Mutating a minibinder against a phosphoribosyltransferase

The target was a phosphoribosyltransferase from Campylobacterota.

Target sequence: MIAPMIYYDYKRFCTDVQSLTKQCEAFRPDTILAVARGGMTLGHALSMALDVRNLQSIRTESYDGEVQRNNINVYGSCDLSASKRILVVDDIVDSGQTLMHLMPFLRSLNPAAELKIATLFTKQSALMQPDFSLHEATDWIDFFWERDFLKEGSL

Starting binder sequence: RRRRDDDDDDDDILELLKNLVANLLQRFEQAVAANSKLPEATVKVFQEDLEYYVEVYEKHVGDSDDKDLKDKFFKLVKELRDAIKEYLEERKQ

Co-folded model of the target and the binder:
């Protein structure tokens, strides 16, 4: 059975940002770190909604120099040295592999900082669960910021 | 956008965990080599991250019948645990 694809539109996103902001506000983040690329739209929206000026990003990708899977490079220049409460933001936690690599790396950059994770979706089976999330991912999700910018023929 | 990942293969999860512990060990060794005295908070983060990977093993890896992979994972776990313990003891000197 082919799993259905769900289109996640802008109106739903606006409602969800309001909900996720309510979940996150007690944490009082002083820094938002968006996991590029998927977390960039949410990271920007949350930075505005929570009034957090310190919005940064970090990129991860699998590398092909070794036998691929289970190895992830972390790229980017971020400055977390002044941060005390960092909200790490992504669109979805699927397997949790990215976060399993990323979170120890971030903790090593600033061991005194408190890190929490916010996403729109998480899969119940993910190896690492976010601290804040709204929806269970039971289907393949097609986010508006991925689909709406593409030319026809992208599937 | 994320590919759907419904991974029920305990050996695939175990391979991931082995690689994560190996990576954590490498980063600890690099950190010790690069800094004459690591802050205690930094060492504690390595310790906590290692134990979290062990917790993930306990929660998500079923009864794997790949004894070699299991032995490799726990060998790396022990190696990092011992390295951290030795670092902390040497530092008291």
């Amino acid at each position: 059975m082919i799993a259905p694809m769900i289109y996640y539109d802008y109106k739903r996103f606006c409602t969800d940002v309001q909900s996720l902001t309510k979940q996150c506000e007690a944490f009082r983040p002083d820094t938002i770190l968006a996991v590029a690329r998927g977390g960039m739209t949410l990271g920007h929206a949350l930075s505005m909604a929570l009034d957090v000026r310190n919005l940064q990003s970090i990129r991860t990708e699998s590398y092909d120099g070794e036998v691929q899977r289970n190895n992830i490079n972390v790229y980017g220049s971020c400055d977390l040295s002044a941060s005390k409460r960092i909200l790490v933001v992504d669109d979805i936690v699927d397997s949790g592999q990215t976060l399993m690599h990323l979170m120890p790396f971030l903790r090593s950059l600033n061991p005194a900082a408190e890190l929490k994770i916010a996403t729109l979706f998480t899969k119940q089976s993910a190896l690492m669960q976010p601290d804040f999330s709204l929806h269970e991912a039971t289907d393949w999700i097609d986010f508006f910021w991925e689909r709406d910018f593409l030319k026809e023929g992208s599937l | 956008r994320r590919r759907r990942d419904d991974d029920d293969d305990d050996d695939d999860i175990l391979e991931l965990l082995k690689n994560l512990v190996a990576n954590l060990l490498q980063r600890f060794e690099q950190a010790v080599a690069a800094n004459s005295k690591l802050p205690e908070a930094t060492v504690k983060v390595f310790q906590e991250d290692l134990e979290y990977y062990v917790e993930v093993y306990e929660k998500h890896v079923g009864d794997s019948d790949d004894k070699d992979l299991k032995d490799k994972f726990f060998k790396l776990v022990k190696e990092l645990r011992d390295a951290i313990k030795e670092y902390l003891e040497e530092r008291k000197q």

All structures and binding effects described here were predicted by computer, not measured.

Computationally, the binder carrying arginine 3 to histidine and aspartate 49 to serine bound more favorably than its parent, the starting design. Arg3 had grazed the target's Asp94 and Trp140, while His3 grazed Asp94 and Lys123. Ser49, in the binder's second helix, kept the contact with target Pro104 but gave up a salt bridge to Arg107. Nearby, binder Ala41 replaced Thr42 against target Pro111. These contacts did not clearly explain the gain, and both mutations were carried forward.

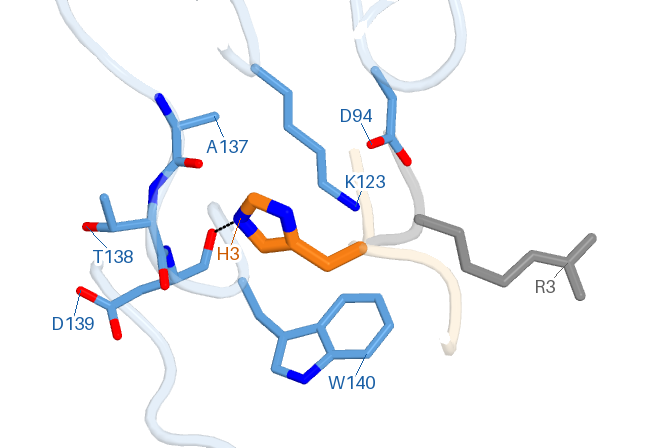
Arginine 3 to histidine near target Asp94, Lys123 and Trp140, with the old side chain overlaid in gray, the new one in orange and target residues in blue. Each close-up shows one of several predicted models, with close polar atoms joined by dashes; only those that persist from model to model count as bonds in the text.

Predicted affinity following arginine 27 to lysine decreased relative to the parent. Arg27, in the first helix, had rested on the target's Phe105 and hydrogen bonded to Ser108, whereas lysine made no lasting contact. Positive charge alone seemed insufficient, perhaps because arginine's flat tip can both pack and donate hydrogen bonds. Arg27 stayed.

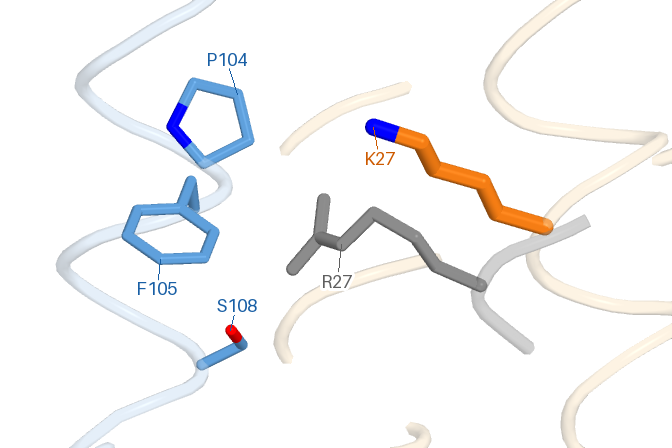
Arginine 27 to lysine, with target Pro104, Phe105 and Ser108.

For the arginine 1 to lysine variant, predicted affinity stayed level. The binder's first residue lost its salt bridge to target Asp91, and binder Tyr52 lost a hydrogen bond to the backbone of Leu127. Neither appeared essential, but the parent was retained.

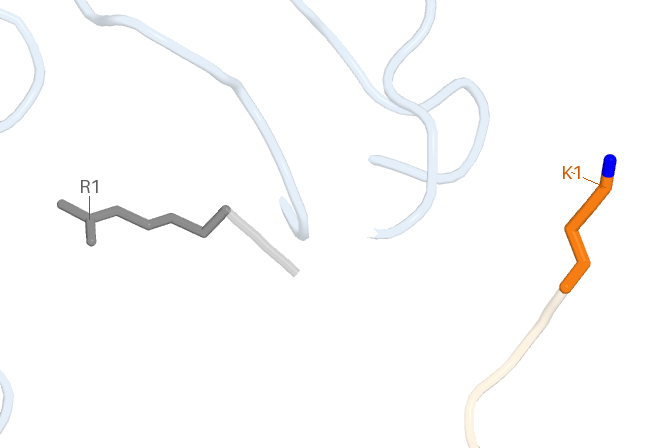
Arginine 1 to lysine, overlaid, with no target residue close enough to draw.

In the next step, the binder carrying glutamate 15 to glutamine and glutamate 48 to isoleucine was computed to bind far less favorably than the parent. Glu15 had only brushed the target's Asn70, but Glu48 had formed a salt bridge with Arg107, which isoleucine cannot do. That loss was a plausible cause, though the variant could not be placed reliably on the target. Both mutations were dropped.

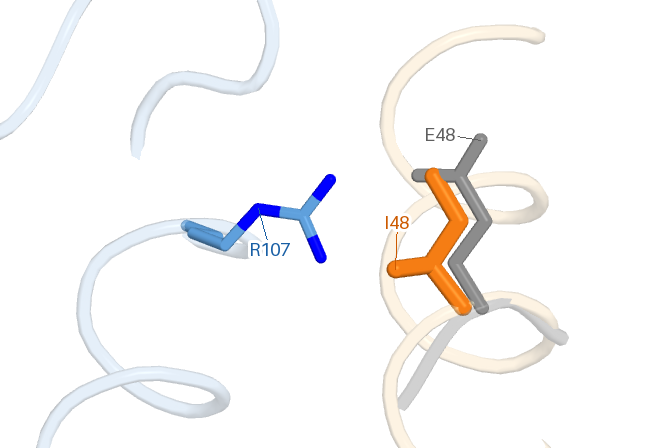
Glutamate 48 to isoleucine beside target Arg107, overlaid on the parent's pose.

Modelled affinity after arginine 1 to glutamine and arginine 27 to tyrosine fell far below the parent's. Gln1 traded the salt bridge with target Asp91 for glancing contacts with Trp140, Ile141 and Glu146. Tyr27 only skimmed Phe105 and missed the hydrogen bond to Ser108. The earlier lysine variants made position 27 the likelier culprit, and the pair was discarded.

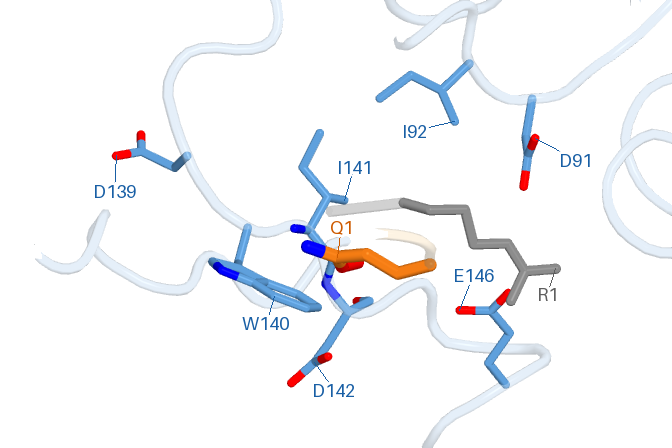
Arginine 1 to glutamine, with target Asp91, Trp140, Ile141 and Glu146.

For the variant with alanine 41 to tryptophan and glutamate 48 to tryptophan, predicted affinity fell steeply. Ala41 had sat against the target's Pro111, where a large ring may not fit, and Glu48's partnership with Arg107 was again removed. No trustworthy pose emerged to test either explanation, and the parent stood.

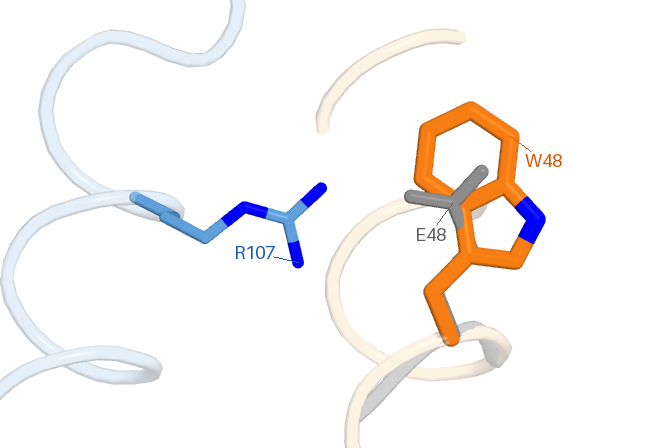
Glutamate 48 to tryptophan beside target Arg107, overlaid on the parent's pose.

Computationally, the binder with aspartate 12 to glutamate and asparagine 35 to aspartate bound comparably to the parent. Asp12 had just reached the target's Arg69, and Glu12 held no steady contact. Position 35, in a loop, engaged the target in neither form. These peripheral mutations were not kept.

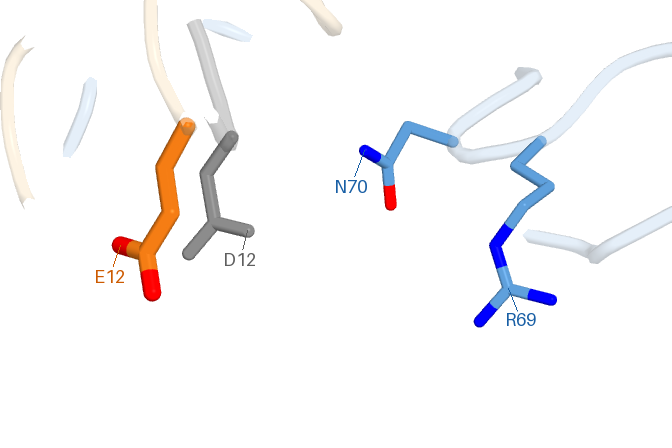
Aspartate 12 to glutamate, with target Arg69 and Asn70.

Predicted affinity following aspartate 8 to leucine increased over the parent's. Asp8, in the binder's acidic N-terminal loop, had made no stable contact. Leucine packed against the target's Ser95, and neighboring binder Asp7 gained a salt bridge to Lys123. A nonpolar side chain sheds water more readily than a charged one, which may have helped the loop settle on the target. This variant became the parent.

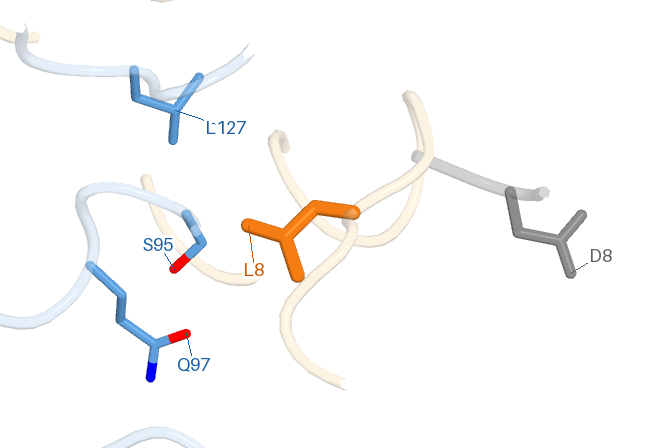
Aspartate 8 to leucine, overlaid, with target Ser95, Gln97 and Leu127.

For the variant with aspartate 6 to proline and leucine 8 to isoleucine, modelled affinity fell. Ile8 still lay against target Ser95, and position 6 made no steady contact before or after, so the contacts offered no explanation. Proline and isoleucine both restrict the backbone, possibly to this loop's disadvantage. Neither was adopted.

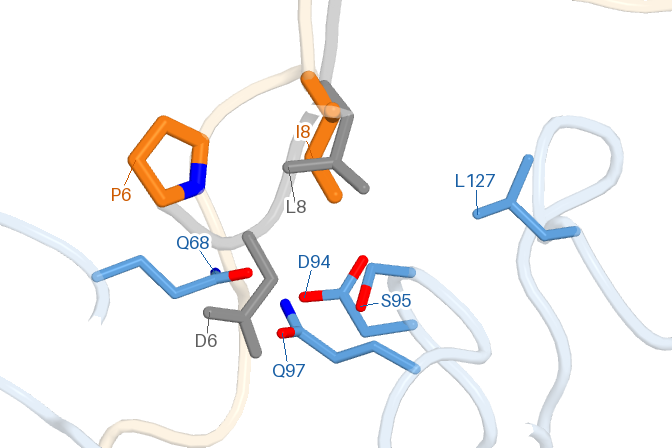
Leucine 8 to isoleucine and aspartate 6 to proline, with target Asp94, Ser95 and Gln97.

The binder carrying arginine 4 to asparagine and aspartate 6 to asparagine was computed to bind about as well as the parent. Arg4 had loosely touched the target's Asp94, Lys123, Asp139 and Trp140. Asn4 packed against Asp139 and made a backbone hydrogen bond with Lys123, which Asn6 also grazed. The new contacts brought no evident benefit, and the parent remained.

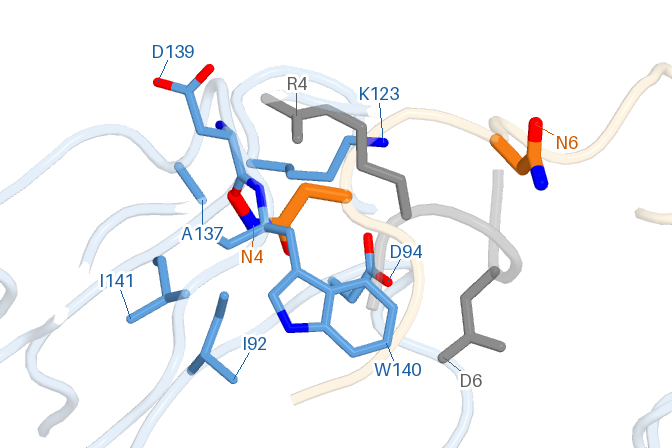
Arginine 4 and aspartate 6, each to asparagine, with target Lys123, Asp139 and Trp140.

With the parent as reference, expected affinity increased after alanine 22 to isoleucine and histidine 60 to arginine. Position 22 had no steady target contact either way. Arg60, in the second helix, kept histidine's packing against target Leu127 and added hydrogen bonds to the backbone of Ser125 and Ala126. Arginine's length and multiple donors suit exposed loop carbonyls, making it the likelier contributor, although it was not tested alone. Both mutations were carried forward.

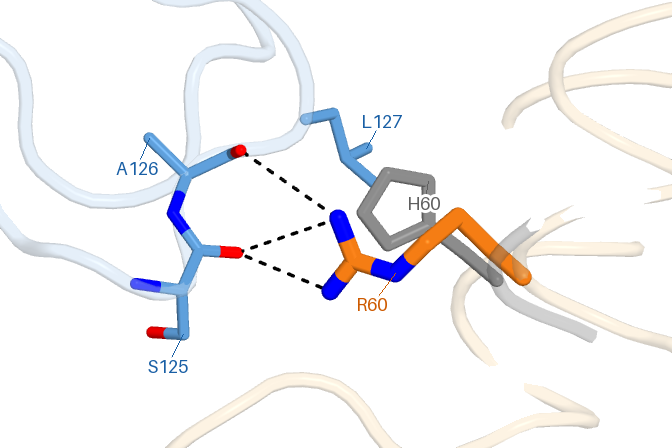
Histidine 60 to arginine, with target Ser125, Ala126 and Leu127.

For the leucine 16 to aspartate variant, predicted affinity fell sharply. Leu16, in the first helix, had packed against the target's Gln97. Aspartate kept that contact and even added a hydrogen bond, but binder Leu8 lost touch with Gln97 and binder Tyr53 with Pro104. The new bond probably could not repay the cost of putting a polar group in a nonpolar one's place. Leu16 stayed.

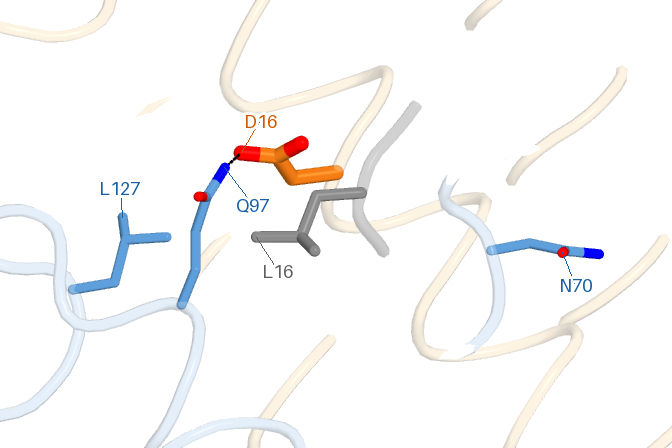
Leucine 16 to aspartate, with target Asn70, Gln97 and Leu127.

Computationally, the binder with glutamate 15 to lysine and leucine 20 to methionine bound much less favorably than the parent. Lys15 lost the faint contact with target Asn70, while Met20 lay against Met100 and His101 as leucine had. Elsewhere, binder Leu8, Glu48 and Tyr53 lost their contacts with Gln97, Arg107 and Pro104, respectively. Either mutation could have disturbed the fit, and both were dropped.

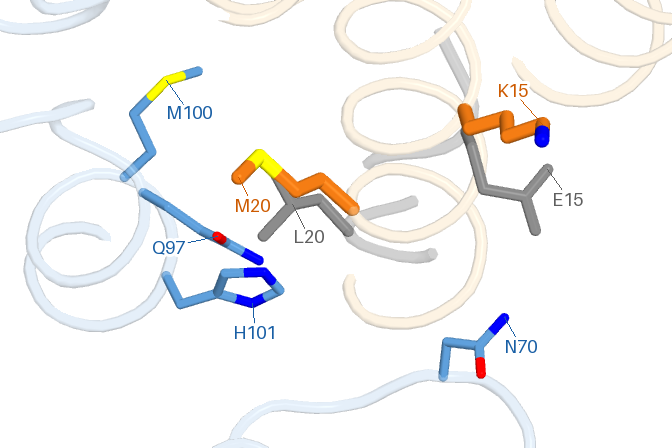
Leucine 20 to methionine and glutamate 15 to lysine, with target Asn70, Met100 and His101.

Modelled affinity following histidine 3 to isoleucine was maintained at the parent's level. His3 had packed against the target's Lys123 and Trp140. Isoleucine contacted Ile92, Asp139, Trp140 and Ile141, while binder Leu8 slipped off Gln97. The position seemed to accept quite different chemistry, and His3 was retained.

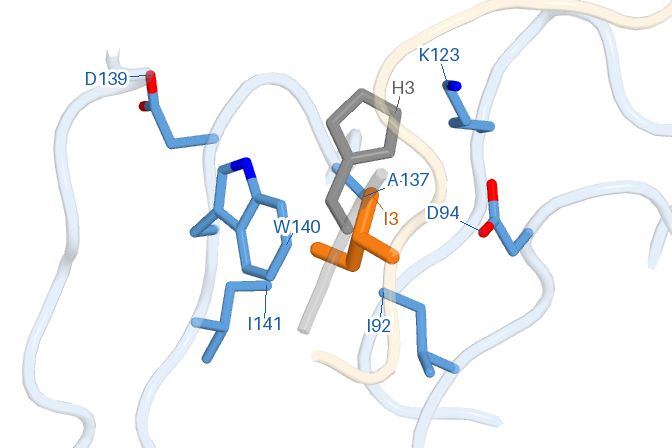
Histidine 3 to isoleucine, with target Ile92, Lys123, Asp139, Trp140 and Ile141.

For the variant with arginine 27 to valine and valine 45 to arginine, predicted affinity dropped far below the parent's. Valine could not replace Arg27's hydrogen bond to target Ser108. Val45 had nestled against Arg107, Ser108 and Pro111, where an arginine might bring crowding and charge repulsion. Without a dependable pose, these reasons remained conjecture. The parent was kept.

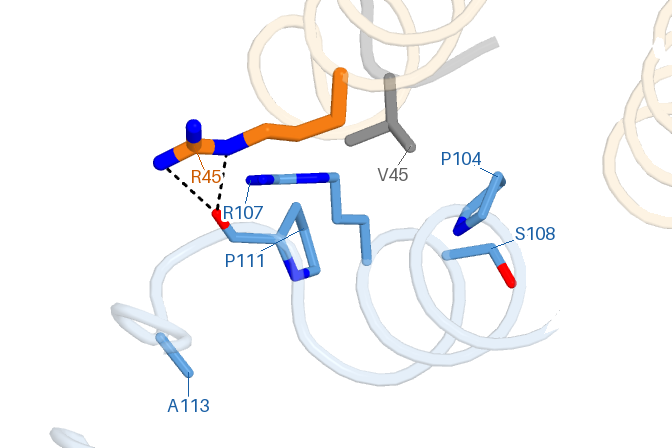
Valine 45 to arginine, overlaid on the parent's pose, with target Arg107, Ser108 and Pro111.

The binder carrying arginine 27 to methionine and valine 45 to alanine was computed to bind less favorably than the parent. Met27 still packed against target Phe105 but made no hydrogen bond to Ser108, and the smaller Ala45 reached only Arg107. Binder Phe46 picked up Ser108, but Glu48 lost its salt bridge and Leu8 its contact with Gln97. Both mutations may have loosened the interface, and neither was kept.

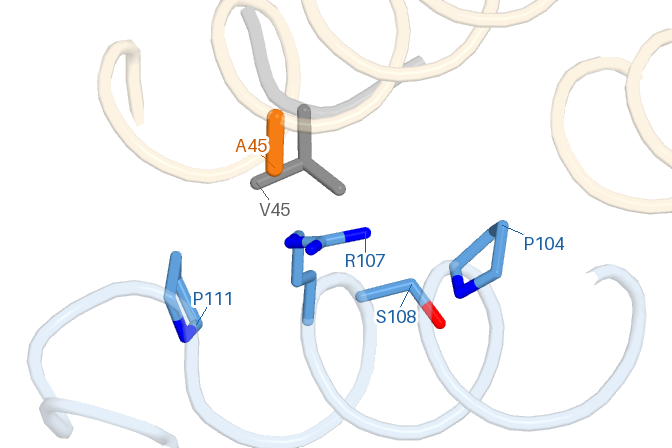
Valine 45 to alanine, with target Arg107, Ser108 and Pro111.

Predicted affinity following leucine 16 to asparagine and asparagine 23 to serine decreased greatly relative to the parent. Asn16 still met the target's Gln97, but the shorter Ser23 lost its contact with His101. Binder Tyr52 regained its hydrogen bond to the Leu127 backbone, while Glu48 lost its salt bridge. As with aspartate, a polar residue at position 16 may have been costly, though Ser23 could share the blame. The pair was discarded.

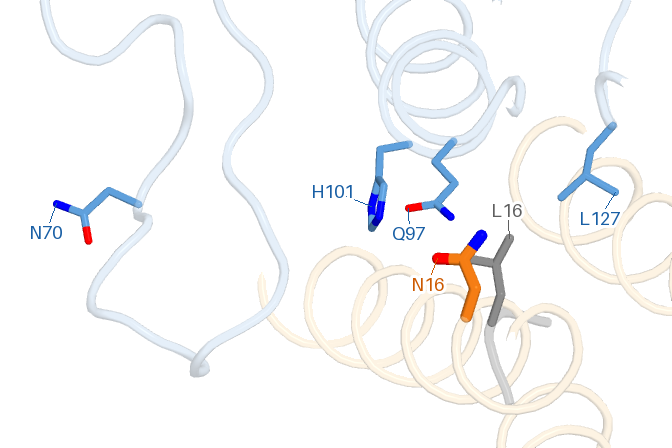
Leucine 16 to asparagine, with target Gln97, His101 and Leu127.

The best design overall carried His3, Leu8, Ile22, Ser49 and Arg60. It was predicted to bind far better than the starting binder, with a confidently modelled interface.

Final binder sequence: RRHRDDDLDDDDILELLKNLVINLLQRFEQAVAANSKLPEATVKVFQESLEYYVEVYEKRVGDSDDKDLKDKFFKLVKELRDAIKEYLEERKQ

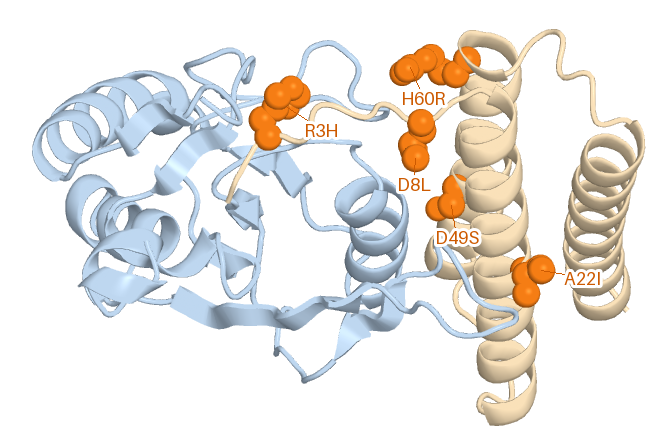
The final complex, with the target in pale blue, the binder in pale orange and the mutated side chains as orange spheres.

The predictions favored a binder that covered the target's helix from Gln97 to Ser108 with largely nonpolar side chains: Leu16 on Gln97, Leu20 on Met100 and His101, and Tyr52, Tyr53 and Val56 around Met100, although those three were never varied. They also favored compact residues at binder positions 41 and 45 beside target Pro111, and leucine at position 8 against Ser95.

Around that core, the preferred polar contacts were binder Arg27 with target Ser108, Glu48 with Arg107, and Arg60 with the backbone of Ser125 and Ala126. Binder positions 1, 3, 4, 12 and 35 each tolerated some change. The predictions argued against a polar residue at position 16 and against replacing Arg27. Less certainly, since these mutations came in pairs, they also disfavored removing the acid at 48, adding bulk at 41, resizing Val45 or stiffening the N-terminal loop.